# Substitutions in a minibinder for a MarR family regulator

The binder covered a long helical face of its target, a DNA-binding MarR family transcriptional regulator from Bacillota, together with an adjoining loop and nearby helical turns. This surface mixed aromatic and aliphatic side chains with polar and charged ones. All structures and outcomes described here were predicted by a model, and none came from experiment.

Target sequence: MDPKTDNQNEYELFHMVAEINEITYSMNARLMKERQSLFNEDLTSKQTIIMDLVKKESQLSISQLAEAMNVTSSAVSQIVSKLEKEKYLLRAINPDNRREIIVQLDEKGHHYYAKEEEINREIVNRFYSRMKMEDMIQLRDILQKLNLIVEEELSR

Starting binder sequence: MSFEEFARELLKRLEKVYEEAAKLIREMMESGDDDGGVSSSSVAMLVAMMQYLQQNLPILRFLLEEAKKNGVDEELIEALERMIRLIQ

Co-folded model of the target and the binder:
């Protein structure tokens, strides 16, 4: 076949990549909006970072949070005060060092993460369960194949 | 689908996402008088929009090269060039 067949194949490849990009973005964007509507509680990005750090480490001091976030202790203390007032976090005396104040999840903080887990289960049960398992397996295998190509090409 | 139809459809989609991202940025700037005023969900959505725009940059460049080679509508060439400048 002549060079036009190769040029047509390149065009079709770019068109297919654009279509995959759009489908992936559109699905992700719709699911993100649905998660937000179900959650109904939307912390700021800095509030979320502090909450995630405290959840992961179970307890952290103000100075440890400030160091992890690369901001002043005063800035962290302000955000923690807002979260404490709303019962997402609490301040406590470190049981191993009575001169140190630590930050832990409070009742609403625990509820926040329990709700997040509930919503994750809801998304699976509402949307992913509608696909046949054989189609989910094919999707996984196709994505893994592309991932392996990327890994191989990047290691050259 | 023809080359021109593909380019025009892609431009339409990207313009919509670009305008939505710009709107979201403006809303984030207007709300942020303190360190934590920007919603976590808004940041996540903006990241997704920016990634989508960036992923299509090489496709726009491919379309621009083909448009220049084939001498198609000058208005389409200008639109492709403008979108590339906005994204990069």
């Amino acid at each position: 076949m002549d060079p036009k067949t190769d040029n047509q194949n390149e065009y079709e490849l770019f068109h297919m990549v654009a279509e995959i990009n759009e489908i992936t973005y559109s699905m992700n964007a719709r699911l993100m909006k649905e998660r937000q509507s179900l959650f109904n509680e939307d912390l700021t990005s800095k509030q979320t970072i502090i909450m995630d750090l405290v959840k992961k480490e179970s307890q952290l001091s103000i100075s440890q949070l400030a160091e992890a976030m690369n901001v002043t202790s005063s800035a962290v203390s302000q955000i923690v005060s807002k979260l404490e007032k709303e019962k997402y976090l609490l301040r406590a005396i470190n049981p191993d060092n009575r001169r140190e104040i630590i930050v832990q999840l409070d009742e609403k903080g625990h509820h926040y993460y329990a709700k997040e887990e509930e919503i994750n289960r809801e998304i699976v049960n509402r949307f992913y369960s509608r696909m046949k398992m054989e189609d989910m397996i094919q999707l996984r295998d196709i994505l893994q194949k592309l991932n392996l190509i990327v890994e191989e090409e990047l290691s050259r | 689908m023809s080359f021109e139809e593909f380019a025009r459809e892609l431009l339409k989609r990207l313009e919509k996402v670009y305008e939505e991202a710009a709107k979201l940025i403006r809303e984030m700037m207007e709300s942020g008088d303190d360190d934590g005023g920007v919603s976590s969900s808004s940041v996540a959505m903006l990241v997704a929009m920016m990634q989508y725009l960036q992923q299509n940059l090489p496709i726009l460049r491919f379309l621009l090269e083909e448009a220049k080679k084939n001498g198609v509508d000058e208005e389409l060439i200008e639109a492709l060039e403008r979108m590339i400048r906005l994204i990069q």

The 88-residue binder met the target with helix 1, helix 2, the loop joining them and its N-terminus. Each variant was built on the incumbent, the best design up to that point, and compared with it. All substitutions were in the binder.

## The helical face

The predicted effect on affinity of A48I with F62Y, both in helix 2, was beneficial. A48 had only grazed target Y25 and M32, whereas isoleucine packed against both and against N28 and A29, suggesting that it filled space left by alanine. Y62 kept the phenylalanine's packing on target E10, Y11 and F14 and added a hydrogen bond to the Y11 backbone. Either substitution could have contributed, and both were carried into the new incumbent.

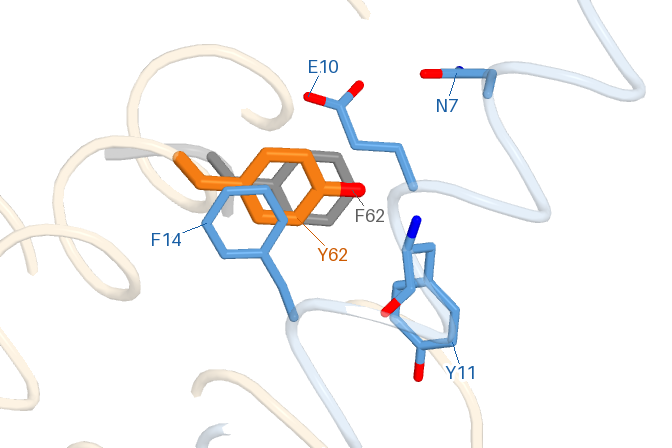
F62Y beside target N7, E10, Y11 and F14, with the old side chain gray, the new one orange and target residues blue. Here and below, any dashes link polar atoms that lie close in one sampled model; the text follows the consensus of the predictions, so the two can differ.

The model indicated that F3Y with R13K left the strength of the interface about the same. Tyrosine at position 3 of helix 1 rested on target Y11, as phenylalanine had. K13, in the same helix, kept the packing on target E22 and formed a salt bridge with it, but this brought no evident advantage. The incumbent stayed.

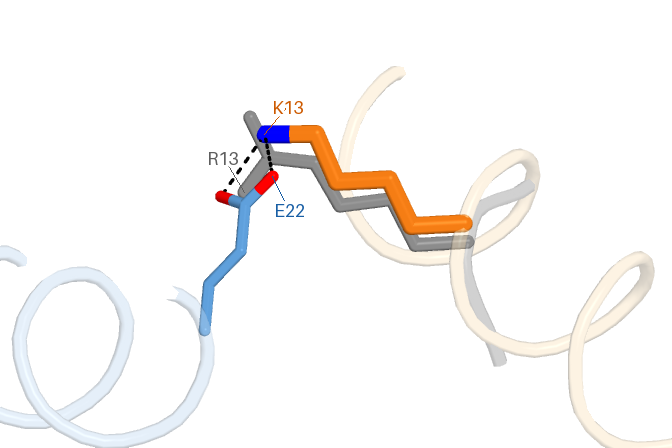
R13K beside target E22.

As a variant of the incumbent, F6Y with I48V was predicted to be a far weaker binder. F6, in helix 1, had packed on target Y11, F14, H15 and A18, but tyrosine retained only H15, perhaps because its hydroxyl fitted poorly there. The shorter V48 kept target Y25 and lost N28, A29 and M32. Binder M1 and S2 also lost their backbone hydrogen bonds to target Y11. Neither substitution was kept.

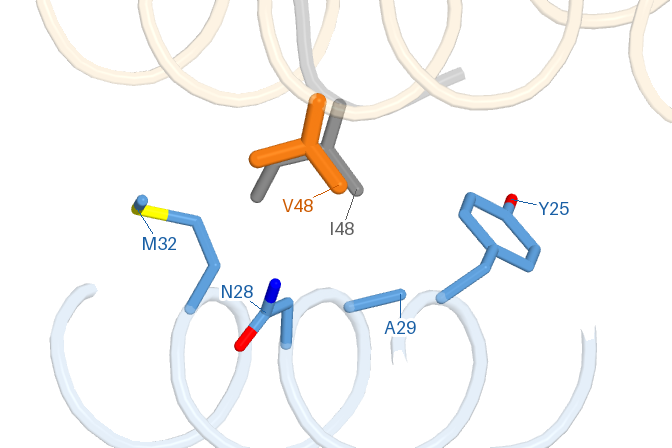
I48V beside target Y25, N28, A29 and M32.

The expected effect on affinity of D34A with Y52K was strongly detrimental, and the pair was discarded. Loop position 34 had no stable target contact before or after. In helix 2, Y52 had packed on target N21, E22 and Y25 and hydrogen-bonded to E22. Lysine formed a salt bridge with E22 but packed only on Y25, so a charge pair may have been a poor exchange for a broad ring. Hydrogen bonds from binder S2 and Y62 to target Y11 also disappeared.

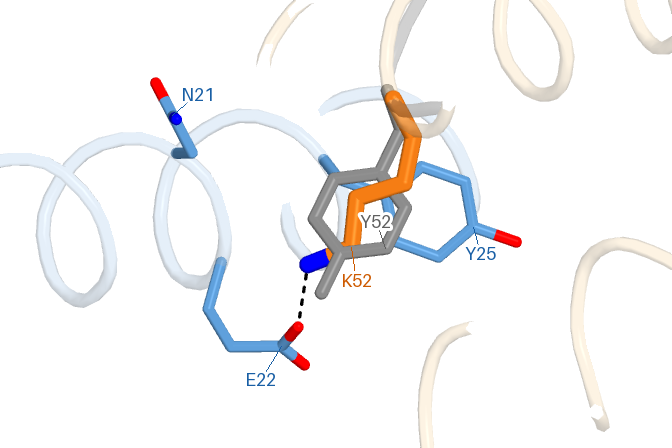
Y52K beside target N21, E22 and Y25.

## The binder's N-terminus

According to the model, S2Q with F3W left binding essentially intact. Q2 packed on target Y11 in place of the serine's backbone hydrogen bond, and W3 lay against Y11 as phenylalanine had. Binder M1 and Y62 lost their hydrogen bonds to that residue, suggesting that these bonds were dispensable or offset by packing. The incumbent was retained.

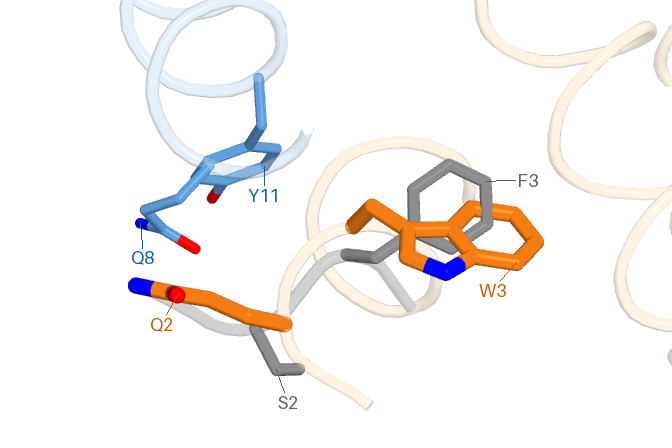
S2Q and F3W beside target Q8 and Y11.

The variant carrying S2P and N56T was predicted to bind about as well as the incumbent and did not replace it. Proline, which has no backbone NH, lost the hydrogen bond to target Y11 and only brushed it. In helix 2, T56 gave up the asparagine's hydrogen bond to target N21, and binder Q55 lost its backbone bond to N21. These polar contacts appeared to add little, possibly because water could replace them.

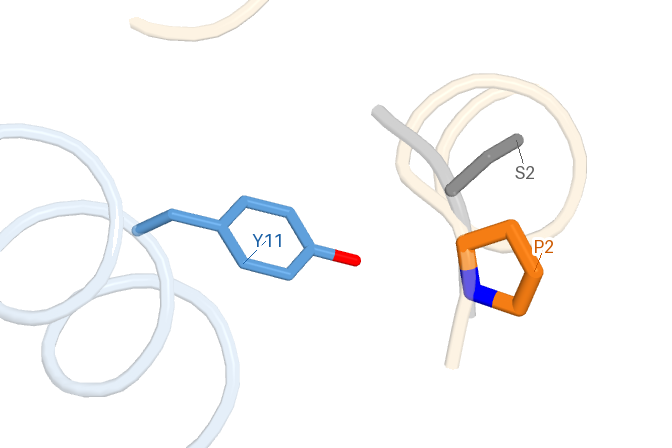
S2P beside target Y11.

## The connecting loop and flanking helices

The computed effect on affinity of E27K, S39K, A44D and M49H together was beneficial. In the loop, S39 had hydrogen-bonded to target D42, whereas K39 bonded to its backbone and packed against it. In helix 2, H49 kept the methionine's packing on target Y25 and added a hydrogen bond, as a polar ring can. D44 touched target M32, as alanine had, while position 27 in helix 1 remained out of contact. Binder M45 lost its packing on target A29. The gain could not be assigned to one substitution, and all four entered the incumbent.

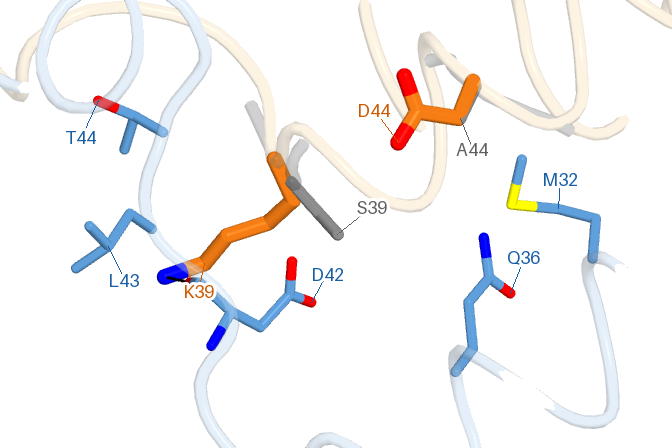
S39K and A44D beside target M32, Q36, D42, L43 and T44.

The model found the interface about equally strong with R13N and Q55N, so neither was adopted. R13 had by then both packed on target E22 and formed a salt bridge with it, whereas the short, neutral asparagine scarcely reached it. N55, in helix 2, preserved the backbone hydrogen bond to target N21, and binder N56 gained packing there. The salt bridge therefore seemed inessential.

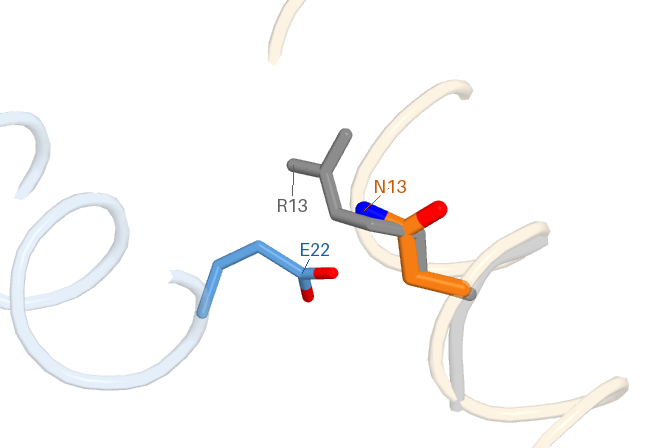
R13N beside target E22.

Relative to the incumbent, the variant with F6Y, D33N, D44N and I59V was a weaker predicted binder and was set aside. Y6 held target Y11 and H15 but again lost F14 and A18. In helix 2, V59 kept target A18 and lost the isoleucine's contact with V17. Loop position 33 stayed out of contact, and N44 still packed on target M32. Binder S40 gained a hydrogen bond to the target S45 backbone, while M1 lost its bond to Y11. Reduced hydrophobic packing was a plausible cause.

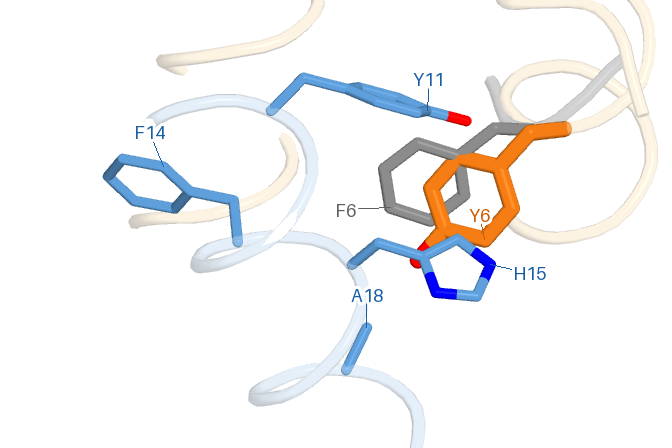
F6Y beside target Y11, F14, H15 and A18.

The predicted effect on affinity of S2D, S41A, I48V and Y52Q was detrimental, and none was retained. D2 lost the backbone hydrogen bond to target Y11. A41, early in helix 2, still engaged target Q36 but no longer bonded to D42. V48 again fell short of target M32, while Q52 hydrogen-bonded to target E22 but kept only Y25 of the tyrosine's packing partners. Binder R13 also lost its salt bridge. Thinner packing at positions 48 and 52 offered a likely, though not isolated, explanation.

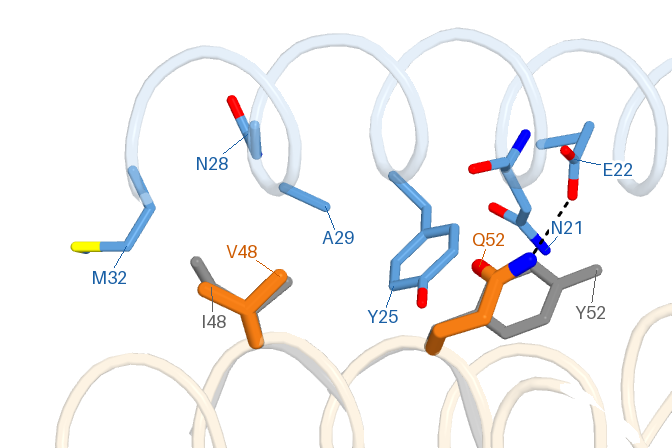
I48V and Y52Q beside target N21, E22, Y25, N28, A29 and M32.

In the model, R13K with M50R neither strengthened nor weakened the interface appreciably. Lysine reproduced the arginine's packing and salt bridge with target E22, as suited a similarly long, positive side chain. Position 50 in helix 2 made no lasting target contact with either residue. The incumbent was unchanged.

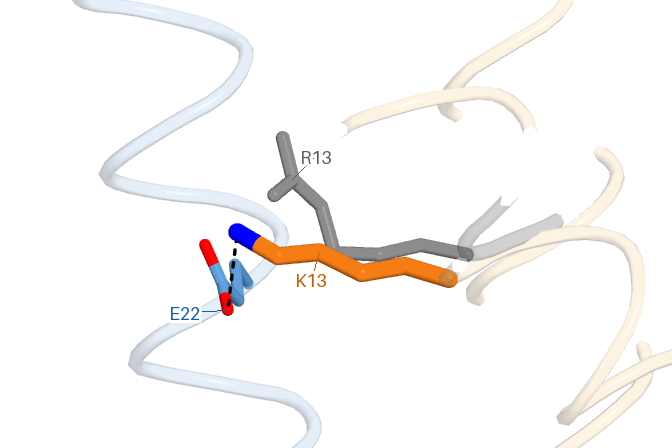
R13K beside target E22.

As a variant of the incumbent, S40K with S42D was predicted to bind more strongly, and it became the new incumbent. At the start of helix 2, K40 preserved the backbone-to-backbone hydrogen bond with target L43, and its longer side chain added packing on target T48. Binder position 42 touched the target in neither form, although aspartate can stabilize the first turn of a helix. Binder D35 replaced G36 in bonding to target T44, and binder S41 lost a backbone bond to target D42. The added packing may have helped, but the substitutions were not tested separately.

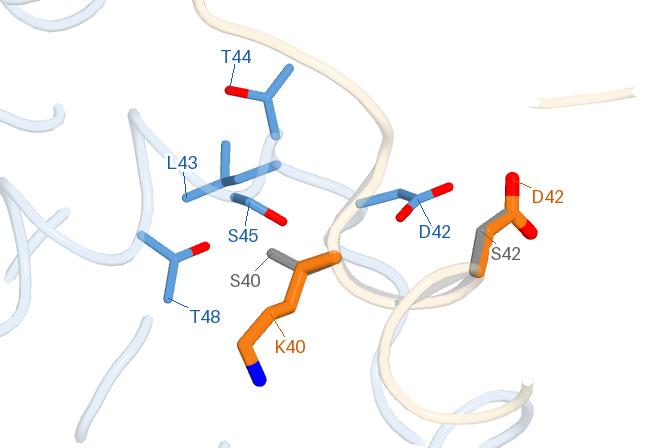
S40K and S42D beside target D42, L43, T44, S45 and T48.

Little effect on affinity was expected from S41D with N56A, which were not carried forward. D41 kept the packing and backbone hydrogen bond with target Q36 but lost the serine's bond to target D42, where binder K39 switched from a hydrogen bond to a salt bridge. A56 lost only glancing contacts with target A18 and N21, and binder Q55 traded its hydrogen bond to N21 for packing. These exchanges may have balanced out.

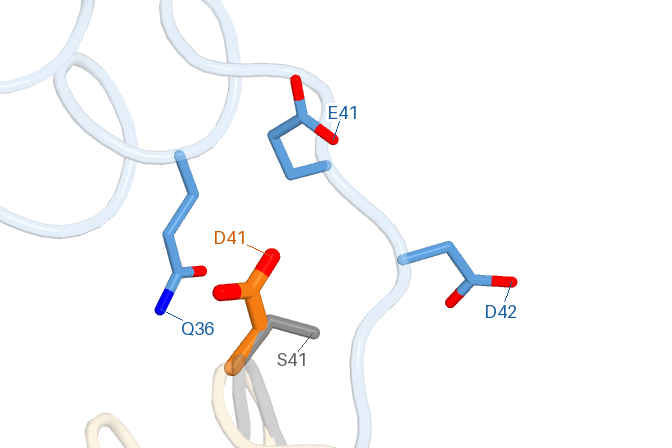
S41D beside target Q36, E41 and D42.

The model indicated that V17F with K39N greatly weakened the interface. Binder V17, in helix 1, had packed on target Y25, but phenylalanine only grazed S26, and binder H49 also lost its packing on Y25. The larger ring may have disturbed the fit around that tyrosine. N39 hydrogen-bonded to target D42 without the lysine's packing. Binder S41 lost its bond to that aspartate, and the loop's backbone bonds to target T44 and S45 shifted. Both substitutions were rejected.

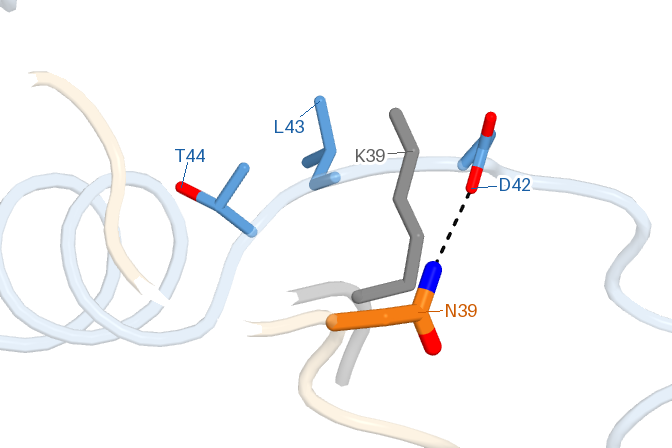
K39N beside target D42, L43 and T44.

## The aromatic patches and the loop's edge

Compared with the incumbent, the variant with M1Q and Y62D was computed to be a weaker binder and was dropped. Q1 hydrogen-bonded to target H15 in place of the methionine's backbone bond to Y11. D62 retained only target F14, losing the tyrosine's packing on E10 and Y11. A small acidic side chain probably suited this aromatic patch poorly, especially near target E10. A new hydrogen bond from binder Y52 to target E22 and relief of a like-charge approach between binder E66 and target E10 evidently did not compensate.

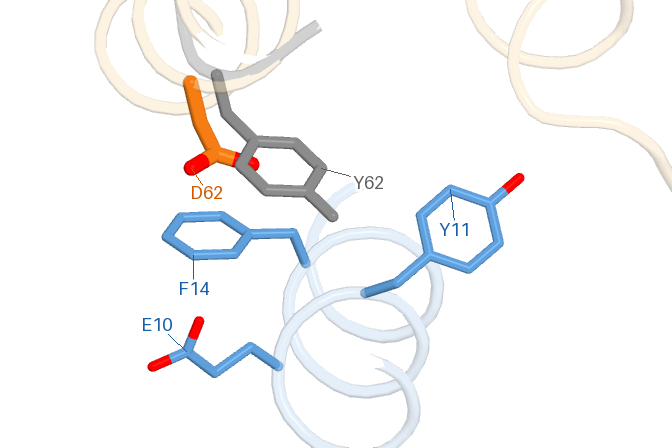
Y62D beside target E10, Y11 and F14.

The predicted effect on affinity of G36L with Y52H was negligible, so the incumbent stood. Loop residue G36 had only skimmed the target, whereas leucine packed on target I79 and K82. However, binder D35 lost its salt bridge to K82 and its backbone bond to T44, and binder I48 lost contact with target N28. H52 packed on target N21 and Y25 and hydrogen-bonded to E22. Its ring may have preserved more of the tyrosine's role than lysine or glutamine had.

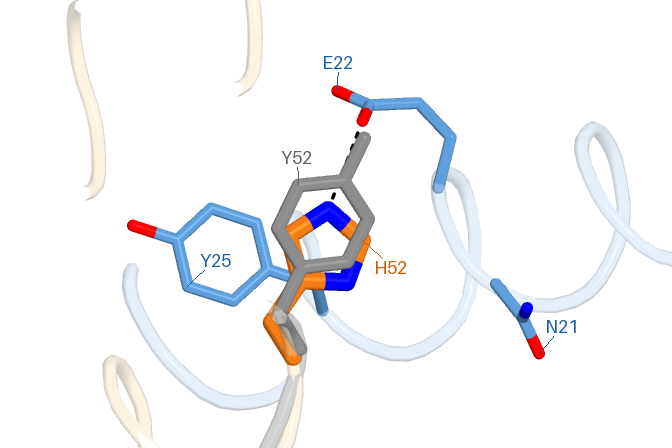
Y52H beside target N21, E22 and Y25.

## The final design

The best design carried E27K, S39K, S40K, S42D, A44D, A48I, M49H and F62Y. It was predicted to bind far better than the starting design, and its interface was modelled with confidence.

Final binder sequence: MSFEEFARELLKRLEKVYEEAAKLIRKMMESGDDDGGVKKSDVDMLVIHMQYLQQNLPILRYLLEEAKKNGVDEELIEALERMIRLIQ

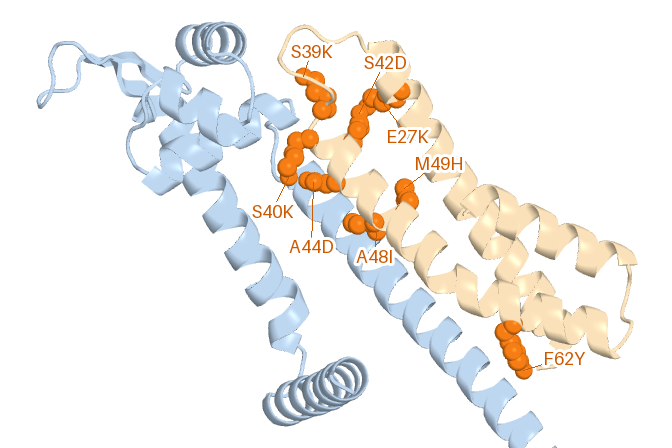
The whole final complex, with the target pale blue, the binder pale orange and side chains that differ from the start as orange spheres.

## What the predictions favored

The predictions favored close packing along the target's helical face, although every inference came from combined substitutions. The patch running from target Y11 to A18 suited phenylalanine at binder position 6, isoleucine at 59 and an aromatic ring at 62. Around target Y25, the favored binder residues were a compact valine at 17, an isoleucine at 48 that reached target M32, a hydrogen-bonding histidine at 49 and a ring, tyrosine or histidine, at 52.

At the target's D42–S45 segment, the favored designs combined backbone hydrogen bonds with long lysine side chains at binder positions 39 and 40. Binder positions 2, 3, 13, 50, 55 and 56 tolerated change, and a salt bridge to target E22 was no sign of better predicted binding. The predictions argued against tyrosine at binder position 6, a bulky ring at 17, shorter side chains at 39, 48 and 59, and replacing the rings at 52 and 62 with non-aromatic polar or charged residues.